# Fitting an antibody Fv to a helical patch on a glyoxalase-family protein

A largely helical surface that mixes charged groups, glutamine amides and histidine rings with a few hydrophobic side chains poses an awkward problem. A binder has to cover enough of it to displace water, while compensating the polar groups it buries. Here that surface belonged to an alphaproteobacterial protein of the glyoxalase/bleomycin resistance protein/dioxygenase superfamily, and the binder was an antibody Fv. All structures and binding outcomes were computed, with no affinity measurements behind them.

Target sequence: MAPAAGYPTLRVARPANDLAALHRFYCDGAGFSELTSFDHNGYQGLILGIPEAKWHLELLREEGVRAPRCNSDEHLLVLYMPEDQLWQTAIDRMQHHGYKPVRSHNPYWDDVGMTFEDPEGYRIVFQRRAWTL

Starting Fv: VH: EVQLQQSGPELVKPGASVKMSCKASGYFFALSIMHWVKQKPGQGLEWIGYIDVLNDEIKYNEKFKGKATLTSDKSSSTAYMELSSLTSEDSAVYYCARLLFDSYWGQGTLVTVSA VL: DIVMTQSPATLSVTPGDRVSLSCRASQSVNDQLHWYRQKSHESPRLLIKYADQLDSGIPSRFSGSGSGSDFTLSINSVEPEDVGVYYCQNSNINYNTFGSGTKLEIK

Computed backbone of the complex, before any changes:
Amino acid sequence: MAPAAGYPTLRVARPANDLAALHRFYCDGAGFSELTSFDHNGYQGLILGIPEAKWHLELLREEGVRAPRCNSDEHLLVLYMPEDQLWQTAIDRMQHHGYKPVRSHNPYWDDVGMTFEDPEGYRIVFQRRAWTL
Amino acid sequence: EVQLQQSGPELVKPGASVKMSCKASGYFFALSIMHWVKQKPGQGLEWIGYIDVLNDEIKYNEKFKGKATLTSDKSSSTAYMELSSLTSEDSAVYYCARLLFDSYWGQGTLVTVSA
Amino acid sequence: DIVMTQSPATLSVTPGDRVSLSCRASQSVNDQLHWYRQKSHESPRLLIKYADQLDSGIPSRFSGSGSGSDFTLSINSVEPEDVGVYYCQNSNINYNTFGSGTKLEIK
Repeated sequence: MAPAAGYPTLRVARPANDLAALHRFYCDGAGFSELTSFDHNGYQGLILGIPEAKWHLELLREEGVRAPRCNSDEHLLVLYMPEDQLWQTAIDRMQHHGYKPVRSHNPYWDDVGMTFEDPEGYRIVFQRRAWTL
Repeated sequence: EVQLQQSGPELVKPGASVKMSCKASGYFFALSIMHWVKQKPGQGLEWIGYIDVLNDEIKYNEKFKGKATLTSDKSSSTAYMELSSLTSEDSAVYYCARLLFDSYWGQGTLVTVSA
Repeated sequence: DIVMTQSPATLSVTPGDRVSLSCRASQSVNDQLHWYRQKSHESPRLLIKYADQLDSGIPSRFSGSGSGSDFTLSINSVEPEDVGVYYCQNSNINYNTFGSGTKLEIK
């Protein structure tokens, strides 16, 4: 009888051109931690997230390759933030660092959340509610 | 509920230094930005600077460089401001504040510089 | 540095009056302009953020307008509890400044 398998850790991986600008957006702005980074064989990477979370974002710059700008306003990272002051603090940080919210493609995200676009066209939503089944 | 509780009034002599505190509760202090503001009696508000508690980055109003020193302690959820080389021009109420999307202010710390 | 100039310095009014307070920035601040009221012996209270967004719990008689370098706070029917000093504030990632203030008094 095999033991129950653990749930997987989620990595969202994206191509990137300007890791410094993206580090400012996600770390200084959104409050993510740099969990690790690497620079090896023409690849530079940032691994960003929250240390205790089961997910992280990888931003990867490949030498000699220009990453395309995100071509869809519907490609979202969504963080559900049921703690009102965590949501407020995230919005304060983004606006303090000069990032303005954008209107979401799906207006559902604008009802109780705010959407921001990173320097390379990818979007993050801070959703001011719990998510439950 | 967000609260910013500042340290009590200070009566100090010219040339001395004073360090005041602002204890935060009811939110995620370690991810936040704390501003400091001066108000002389009967006068307007003067922005001193901020500290980004997350990364310890600090910005000062040029008028307060060398006068004010901002620090924070994540473990106690407390921001600090130290004023050095005090003169009568430093006699004021000093506020800590969150200023942007929702604004919260401490009650102020009165500093009186008297010979 | 951005200088925020408020006018008038003092405004004496009768309850029910419609009033406008002016704030001018020495250079464009886009919509990074906020309004506070400070009542006697109290900490400042945010009224309007980003030029025209009313803060939660602020009466609808307050409104804001303007962009760039010229901003206005309006009170469409002044009430006695509106006495105090009104400050505009520029927010900028490199620098913040408060205006000189406008004192609102009841005759």

Numbering is sequential along each chain rather than following an antibody scheme. H: and L: mark the heavy and light chains, and unprefixed residues belong to the target, so H96 is a target histidine. Each step was compared with the parent, the best design up to that point.

## Step 1. L:D52T

The first replacement, L:D52T, exchanged an aspartate for threonine in CDR-L2. The starting Fv could not be placed reliably on the target, so the aspartate had no assignable contacts.

Predicted binding was improved, and the variant became the parent. The threonine made no consistent contact with the target. Removing a negative charge may have helped indirectly, but the contacts offered no explanation.

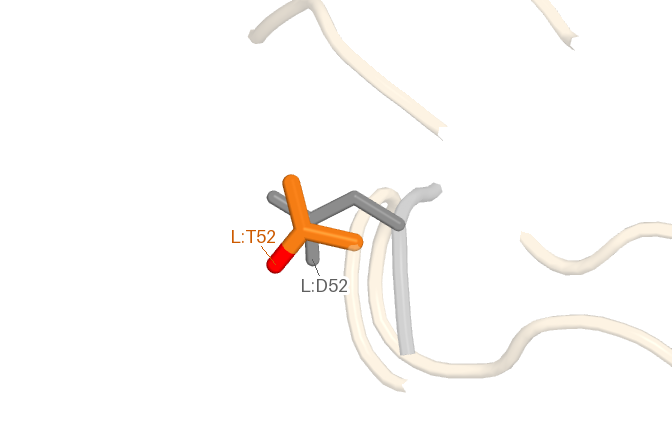
L:D52T, with the old side chain in gray and the new one in orange; target residues, blue in these close-ups, are too distant to appear here. Here and below, any dashes link polar atoms that lie close in one sampled model; the text follows the consensus of the predictions, so the two can differ.

## Step 2. H:L100Y and H:F101Y

Neighbors in CDR-H3 changed together, H:L100Y and H:F101Y. The leucine had rested against H96. The phenylalanine had nestled against W87, I91 and M114, with its backbone hydrogen-bonded to D92.

The pair was predicted to be beneficial, and both were kept. H:Y100 still lay against H96 and now also hydrogen-bonded to it. H:Y101 retained the phenylalanine's contacts, extended to Q88 and Q95, and added a backbone hydrogen bond to Q95. Tyrosine plausibly suited a surface where hydrophobic and polar groups adjoin, though the credit could not be divided between the two.

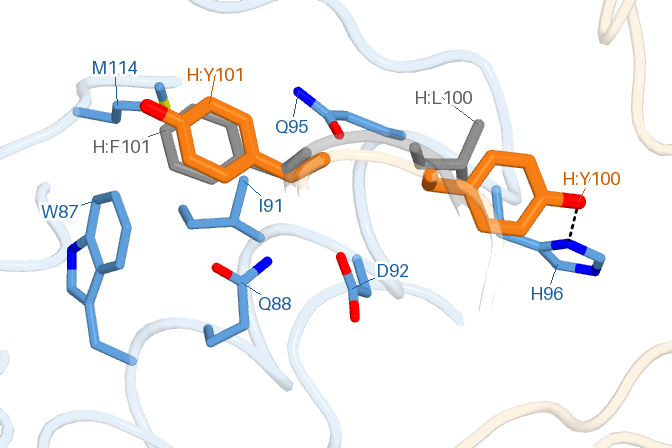
H:L100Y and H:F101Y with target W87, Q88, I91, D92, Q95, H96 and M114.

## Step 3. H:Y100I and L:Y50F

This step combined H:Y100I in CDR-H3 with L:Y50F in CDR-L2. Each tyrosine had both leaned on and hydrogen-bonded to a target residue: H:Y100 to H96, and L:Y50 to Q95.

Predicted binding was greatly reduced, and the parent stood. The variant had no dependable placement. Both replacements removed a hydroxyl, and isoleucine also gave up the ring, so poorer complementarity to these polar residues was a possible cause. Neither could be blamed individually.

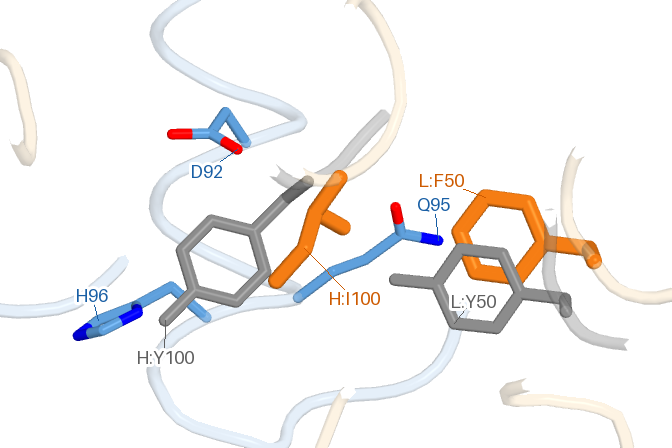
H:Y100I and L:Y50F with target D92, Q95 and H96.

## Step 4. H:D52K

H:D52K reversed the charge of a CDR-H2 aspartate that had formed a salt bridge with R93.

The replacement was predicted to be strongly deleterious and was discarded. No trustworthy complex emerged. Lysine would have put a positive charge beside the arginine, probably turning attraction into repulsion.

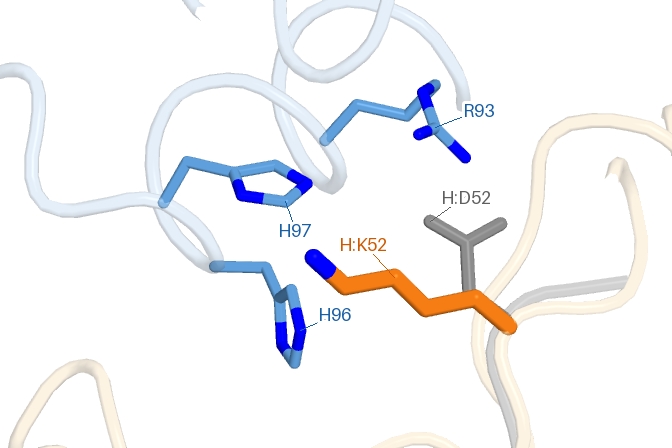
H:D52K laid onto the parent's pose, with target R93, H96 and H97.

## Step 5. H:Y104K

At the end of CDR-H3, H:Y104K substituted lysine for a tyrosine that had only grazed Q85.

Predicted binding was sharply reduced, so the tyrosine stayed. The variant's position on the target was uncertain, and so light a contact hardly accounted for the loss. The ring may have supported the loop, or the added charge may have been unwelcome near H:R98.

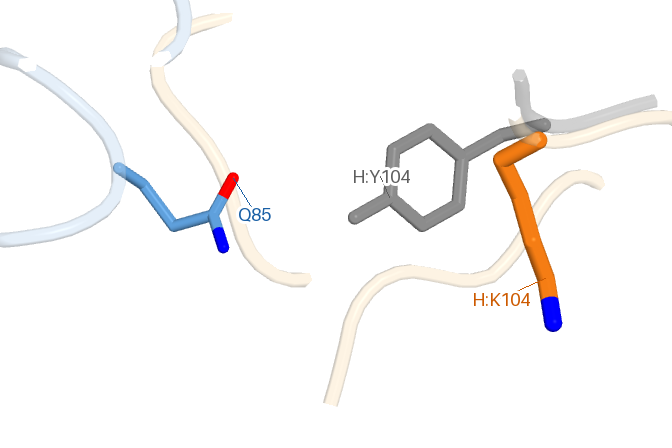
H:Y104K with target Q85.

## Step 6. H:R98Y

H:R98Y put an aromatic ring at the base of CDR-H3. The arginine there had hydrogen-bonded to Q85 and formed a salt bridge with D92.

This change was predicted to be highly deleterious and was not kept. The Fv no longer docked convincingly. Tyrosine can donate a hydrogen bond, but it lacks the positive charge that presumably made arginine a good partner for D92.

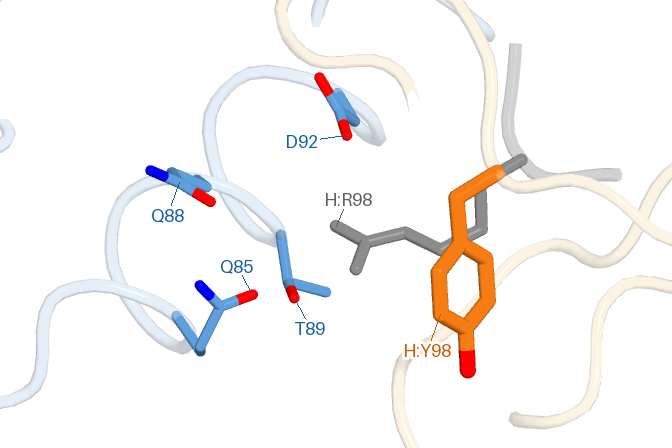
H:R98Y with target Q85, Q88, T89 and D92.

## Step 7. L:N94G

In CDR-L3, L:N94G removed an asparagine side chain that had sat against H96.

Predicted binding was improved, making this the new parent. The glycine only brushed H96, so the gain did not appear to come from more contact. Its small size or backbone freedom may have let the loop settle more comfortably beside the histidine.

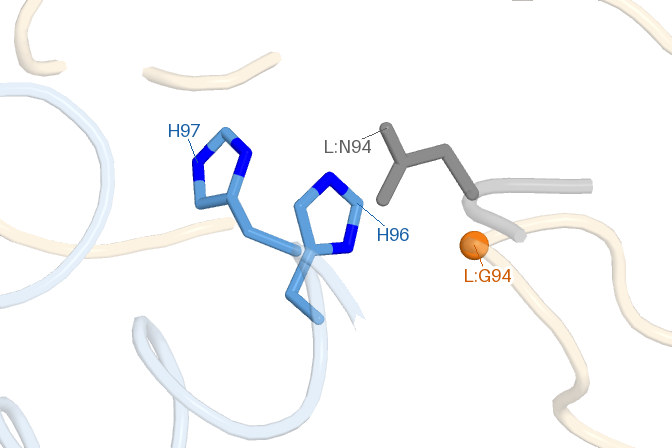
L:N94G with target H96 and H97.

## Step 8. H:L31Y and H:Y50D

H:L31Y in CDR-H1 was paired with H:Y50D in CDR-H2. The leucine had hydrogen-bonded to R93 through its backbone, while the tyrosine had contacted H96 through both packing and a hydrogen bond.

Together they were predicted to be deleterious, and neither was retained. H:Y31 preserved the backbone bond, but H:D50 scarcely reached H96. Elsewhere, H:D52 gained a hydrogen bond to H97 and H:Y101 lost its backbone bond to Q95. Uncovering H96 was a plausible cost, although a contribution from H:L31Y could not be excluded.

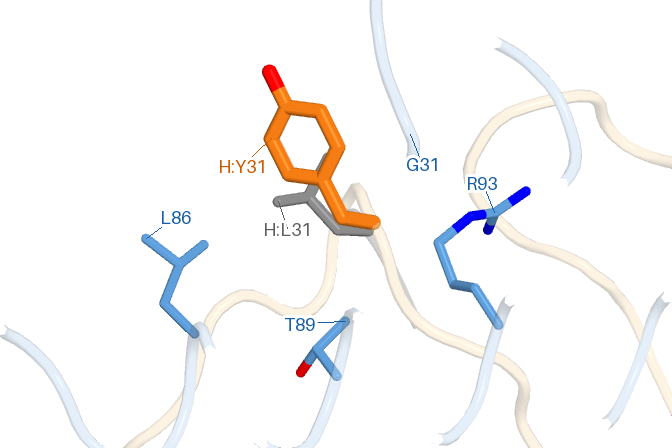
H:L31Y with target G31, L86, T89 and R93.

## Step 9. L:Y50N

L:Y50N shortened the CDR-L2 residue whose tyrosine had lain against Q95 and hydrogen-bonded to it.

The replacement was predicted to be beneficial and was carried forward. Asparagine made only glancing contact with Q95, so the contacts did not explain the gain. The tyrosine's bond was evidently dispensable, which shifted suspicion in step 3 toward H:Y100I, though phenylalanine here was never tested alone.

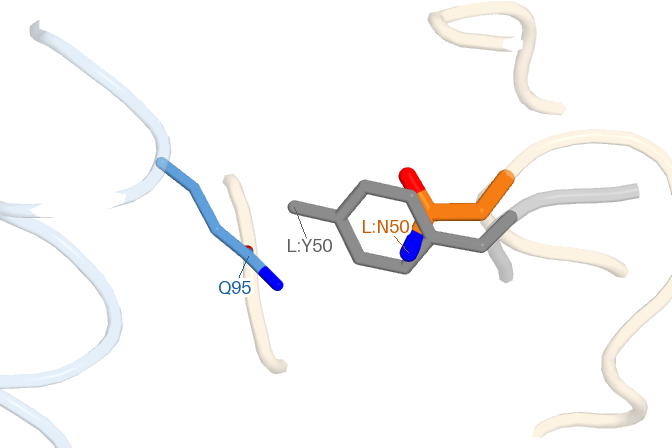
L:Y50N with target Q95.

## Step 10. L:G94F

L:G94F placed a bulky ring in CDR-L3. In the current parent, the glycine's backbone had been hydrogen-bonded to the backbone of H96.

Predicted binding was reduced, and glycine remained. The phenylalanine found no lasting target contact, and a hydrogen bond between H:N55 and D28 also disappeared. Since glycine had fared better than both asparagine and phenylalanine, this position probably rewarded a close main-chain approach that those side chains hindered.

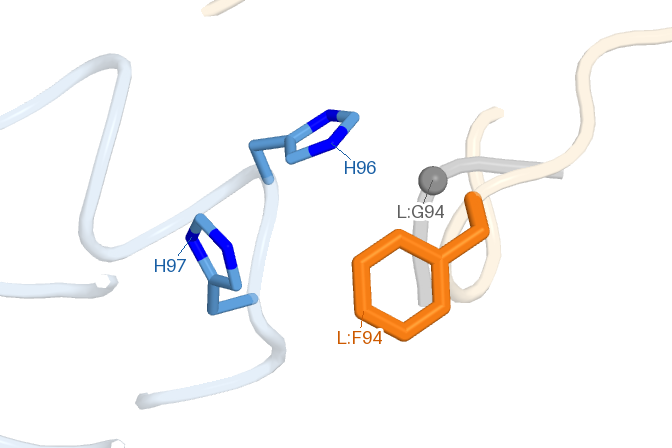
L:G94F with target H96 and H97.

## Step 11. H:S32L and H:L54W

Two side chains were enlarged, by H:S32L in CDR-H1 and H:L54W in CDR-H2. The serine had lightly touched T89 and R93, and the leucine had rested on R93.

The combination was predicted to be strongly deleterious, leaving the parent in place. H:L32 just reached T89. H:W54 contacted G31 and R93 and hydrogen-bonded to the backbone of C27, while H:L31 gained packing against R93. However, H:Y27 lost contact with Q85, H:Y100 lost contact with Q95, and H:Y101 lost a hydrogen bond to R128. The combined bulk may have shifted the Fv, buying local contacts at the expense of those elsewhere.

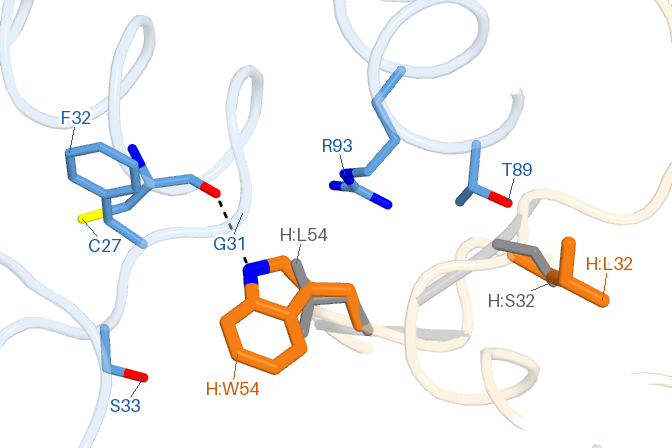
H:S32L and H:L54W with target C27, G31, F32, S33, T89 and R93.

## Step 12. H:R98N

H:R98N introduced a short, neutral amide in place of the CDR-H3 arginine that had bonded to Q85 and paired with D92.

Predicted binding was severely reduced, and the arginine was kept. The variant could not be positioned with confidence. With both tyrosine and asparagine faring so poorly, the position seemed to need arginine's charge and reach rather than polarity alone.

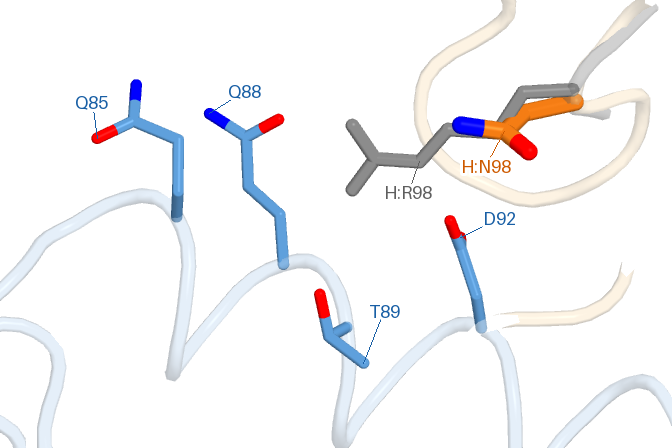
H:R98N with target Q85, Q88, T89 and D92.

## Step 13. H:D52G and H:Y101L

This step joined H:D52G in CDR-H2 to H:Y101L in CDR-H3. The aspartate had paired with R93. The tyrosine had spread across W87, Q88, I91, M114 and R128, hydrogen-bonding to R128 and, through its backbone, to D92 and Q95.

The pair was predicted to be very deleterious and was dropped. No reliable binding mode remained. Glycine could not form the salt bridge, and leucine lacked the broad ring and hydroxyl, so either loss might have been enough.

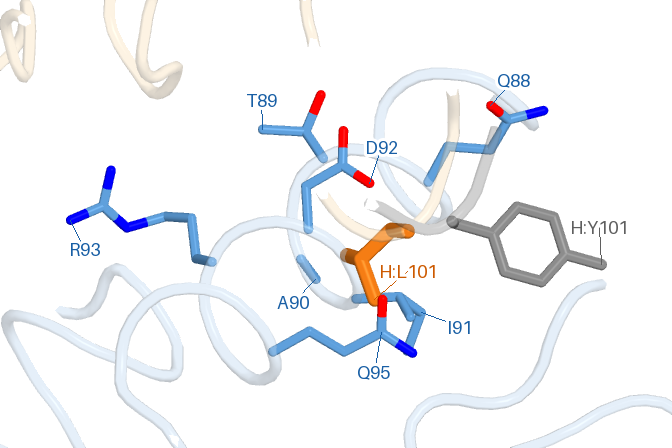
H:Y101L laid onto the parent's pose, with target Q88, T89, A90, I91, D92, R93 and Q95.

## Step 14. L:Y95S and L:N96L

L:Y95S and L:N96L altered adjacent CDR-L3 residues, neither of which had maintained contact with the target.

Predicted binding was improved, and both were adopted. The new residues also made no persistent target contact, but H:R98 gained a hydrogen bond to T89. An indirect adjustment of the loops or chain pairing was possible, though the contacts did not establish it or single out either replacement.

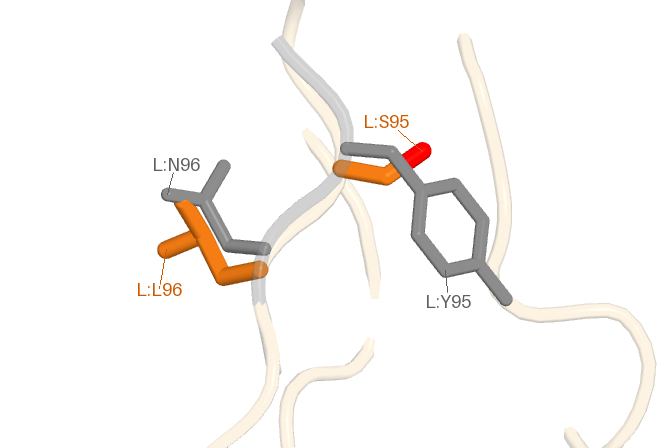
L:Y95S and L:N96L, with no target residue near enough to be drawn.

## The final design and what the target wanted

The step 14 variant was the best overall, carrying H:L100Y, H:F101Y, L:Y50N, L:D52T, L:N94G, L:Y95S and L:N96L. Its predicted binding was greatly improved over the start, and its interface was modelled with confidence.

Final Fv: VH: EVQLQQSGPELVKPGASVKMSCKASGYFFALSIMHWVKQKPGQGLEWIGYIDVLNDEIKYNEKFKGKATLTSDKSSSTAYMELSSLTSEDSAVYYCARLYYDSYWGQGTLVTVSA VL: DIVMTQSPATLSVTPGDRVSLSCRASQSVNDQLHWYRQKSHESPRLLIKNATQLDSGIPSRFSGSGSGSDFTLSINSVEPEDVGVYYCQNSNIGSLTFGSGTKLEIK

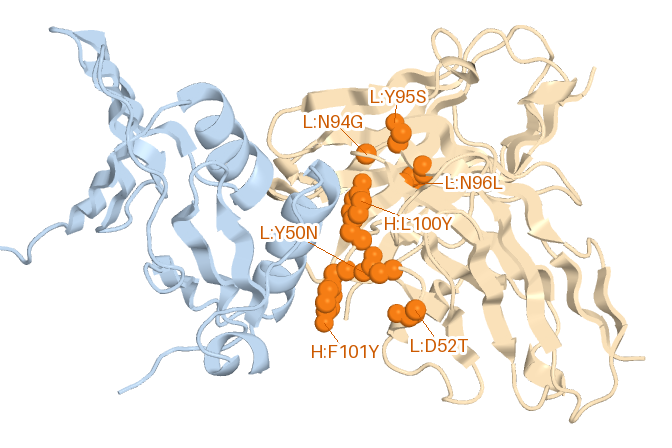
The whole final complex, with the target in pale blue, the binder in pale orange and side chains that differ from the start as orange spheres.

The predictions favored a heavy-chain grip on the helix running from Q85 to H97, with complementary charges: arginine at H:98 for D92, also bonding to Q85 and T89, and aspartate at H:52 for R93. They favored tyrosine at H:100 against D92, Q95 and H96, and at H:101, where it covered W87, I91 and M114 and bonded to R128. H:Y104, which ended up hydrogen-bonded to Q88, was also worth preserving.

Around this core, H:I33, H:Y50 and H:L54 covered R93 and H96, and the H:L31 backbone bonded to R93. H:V2, H:Y27 and H:F28 gathered around Q85, though these were never varied. In the light chain, the predictions preferred glycine at L:94 for a backbone bond with H96, asparagine over tyrosine at L:50, and threonine over aspartate at L:52.

They argued against breaking either salt bridge, placing lysine at H:104, adding bulk at L:94, or enlarging H:32 and H:54 together. Combinations that stripped a heavy-chain tyrosine from the interface also fared poorly, even when a new contact appeared elsewhere.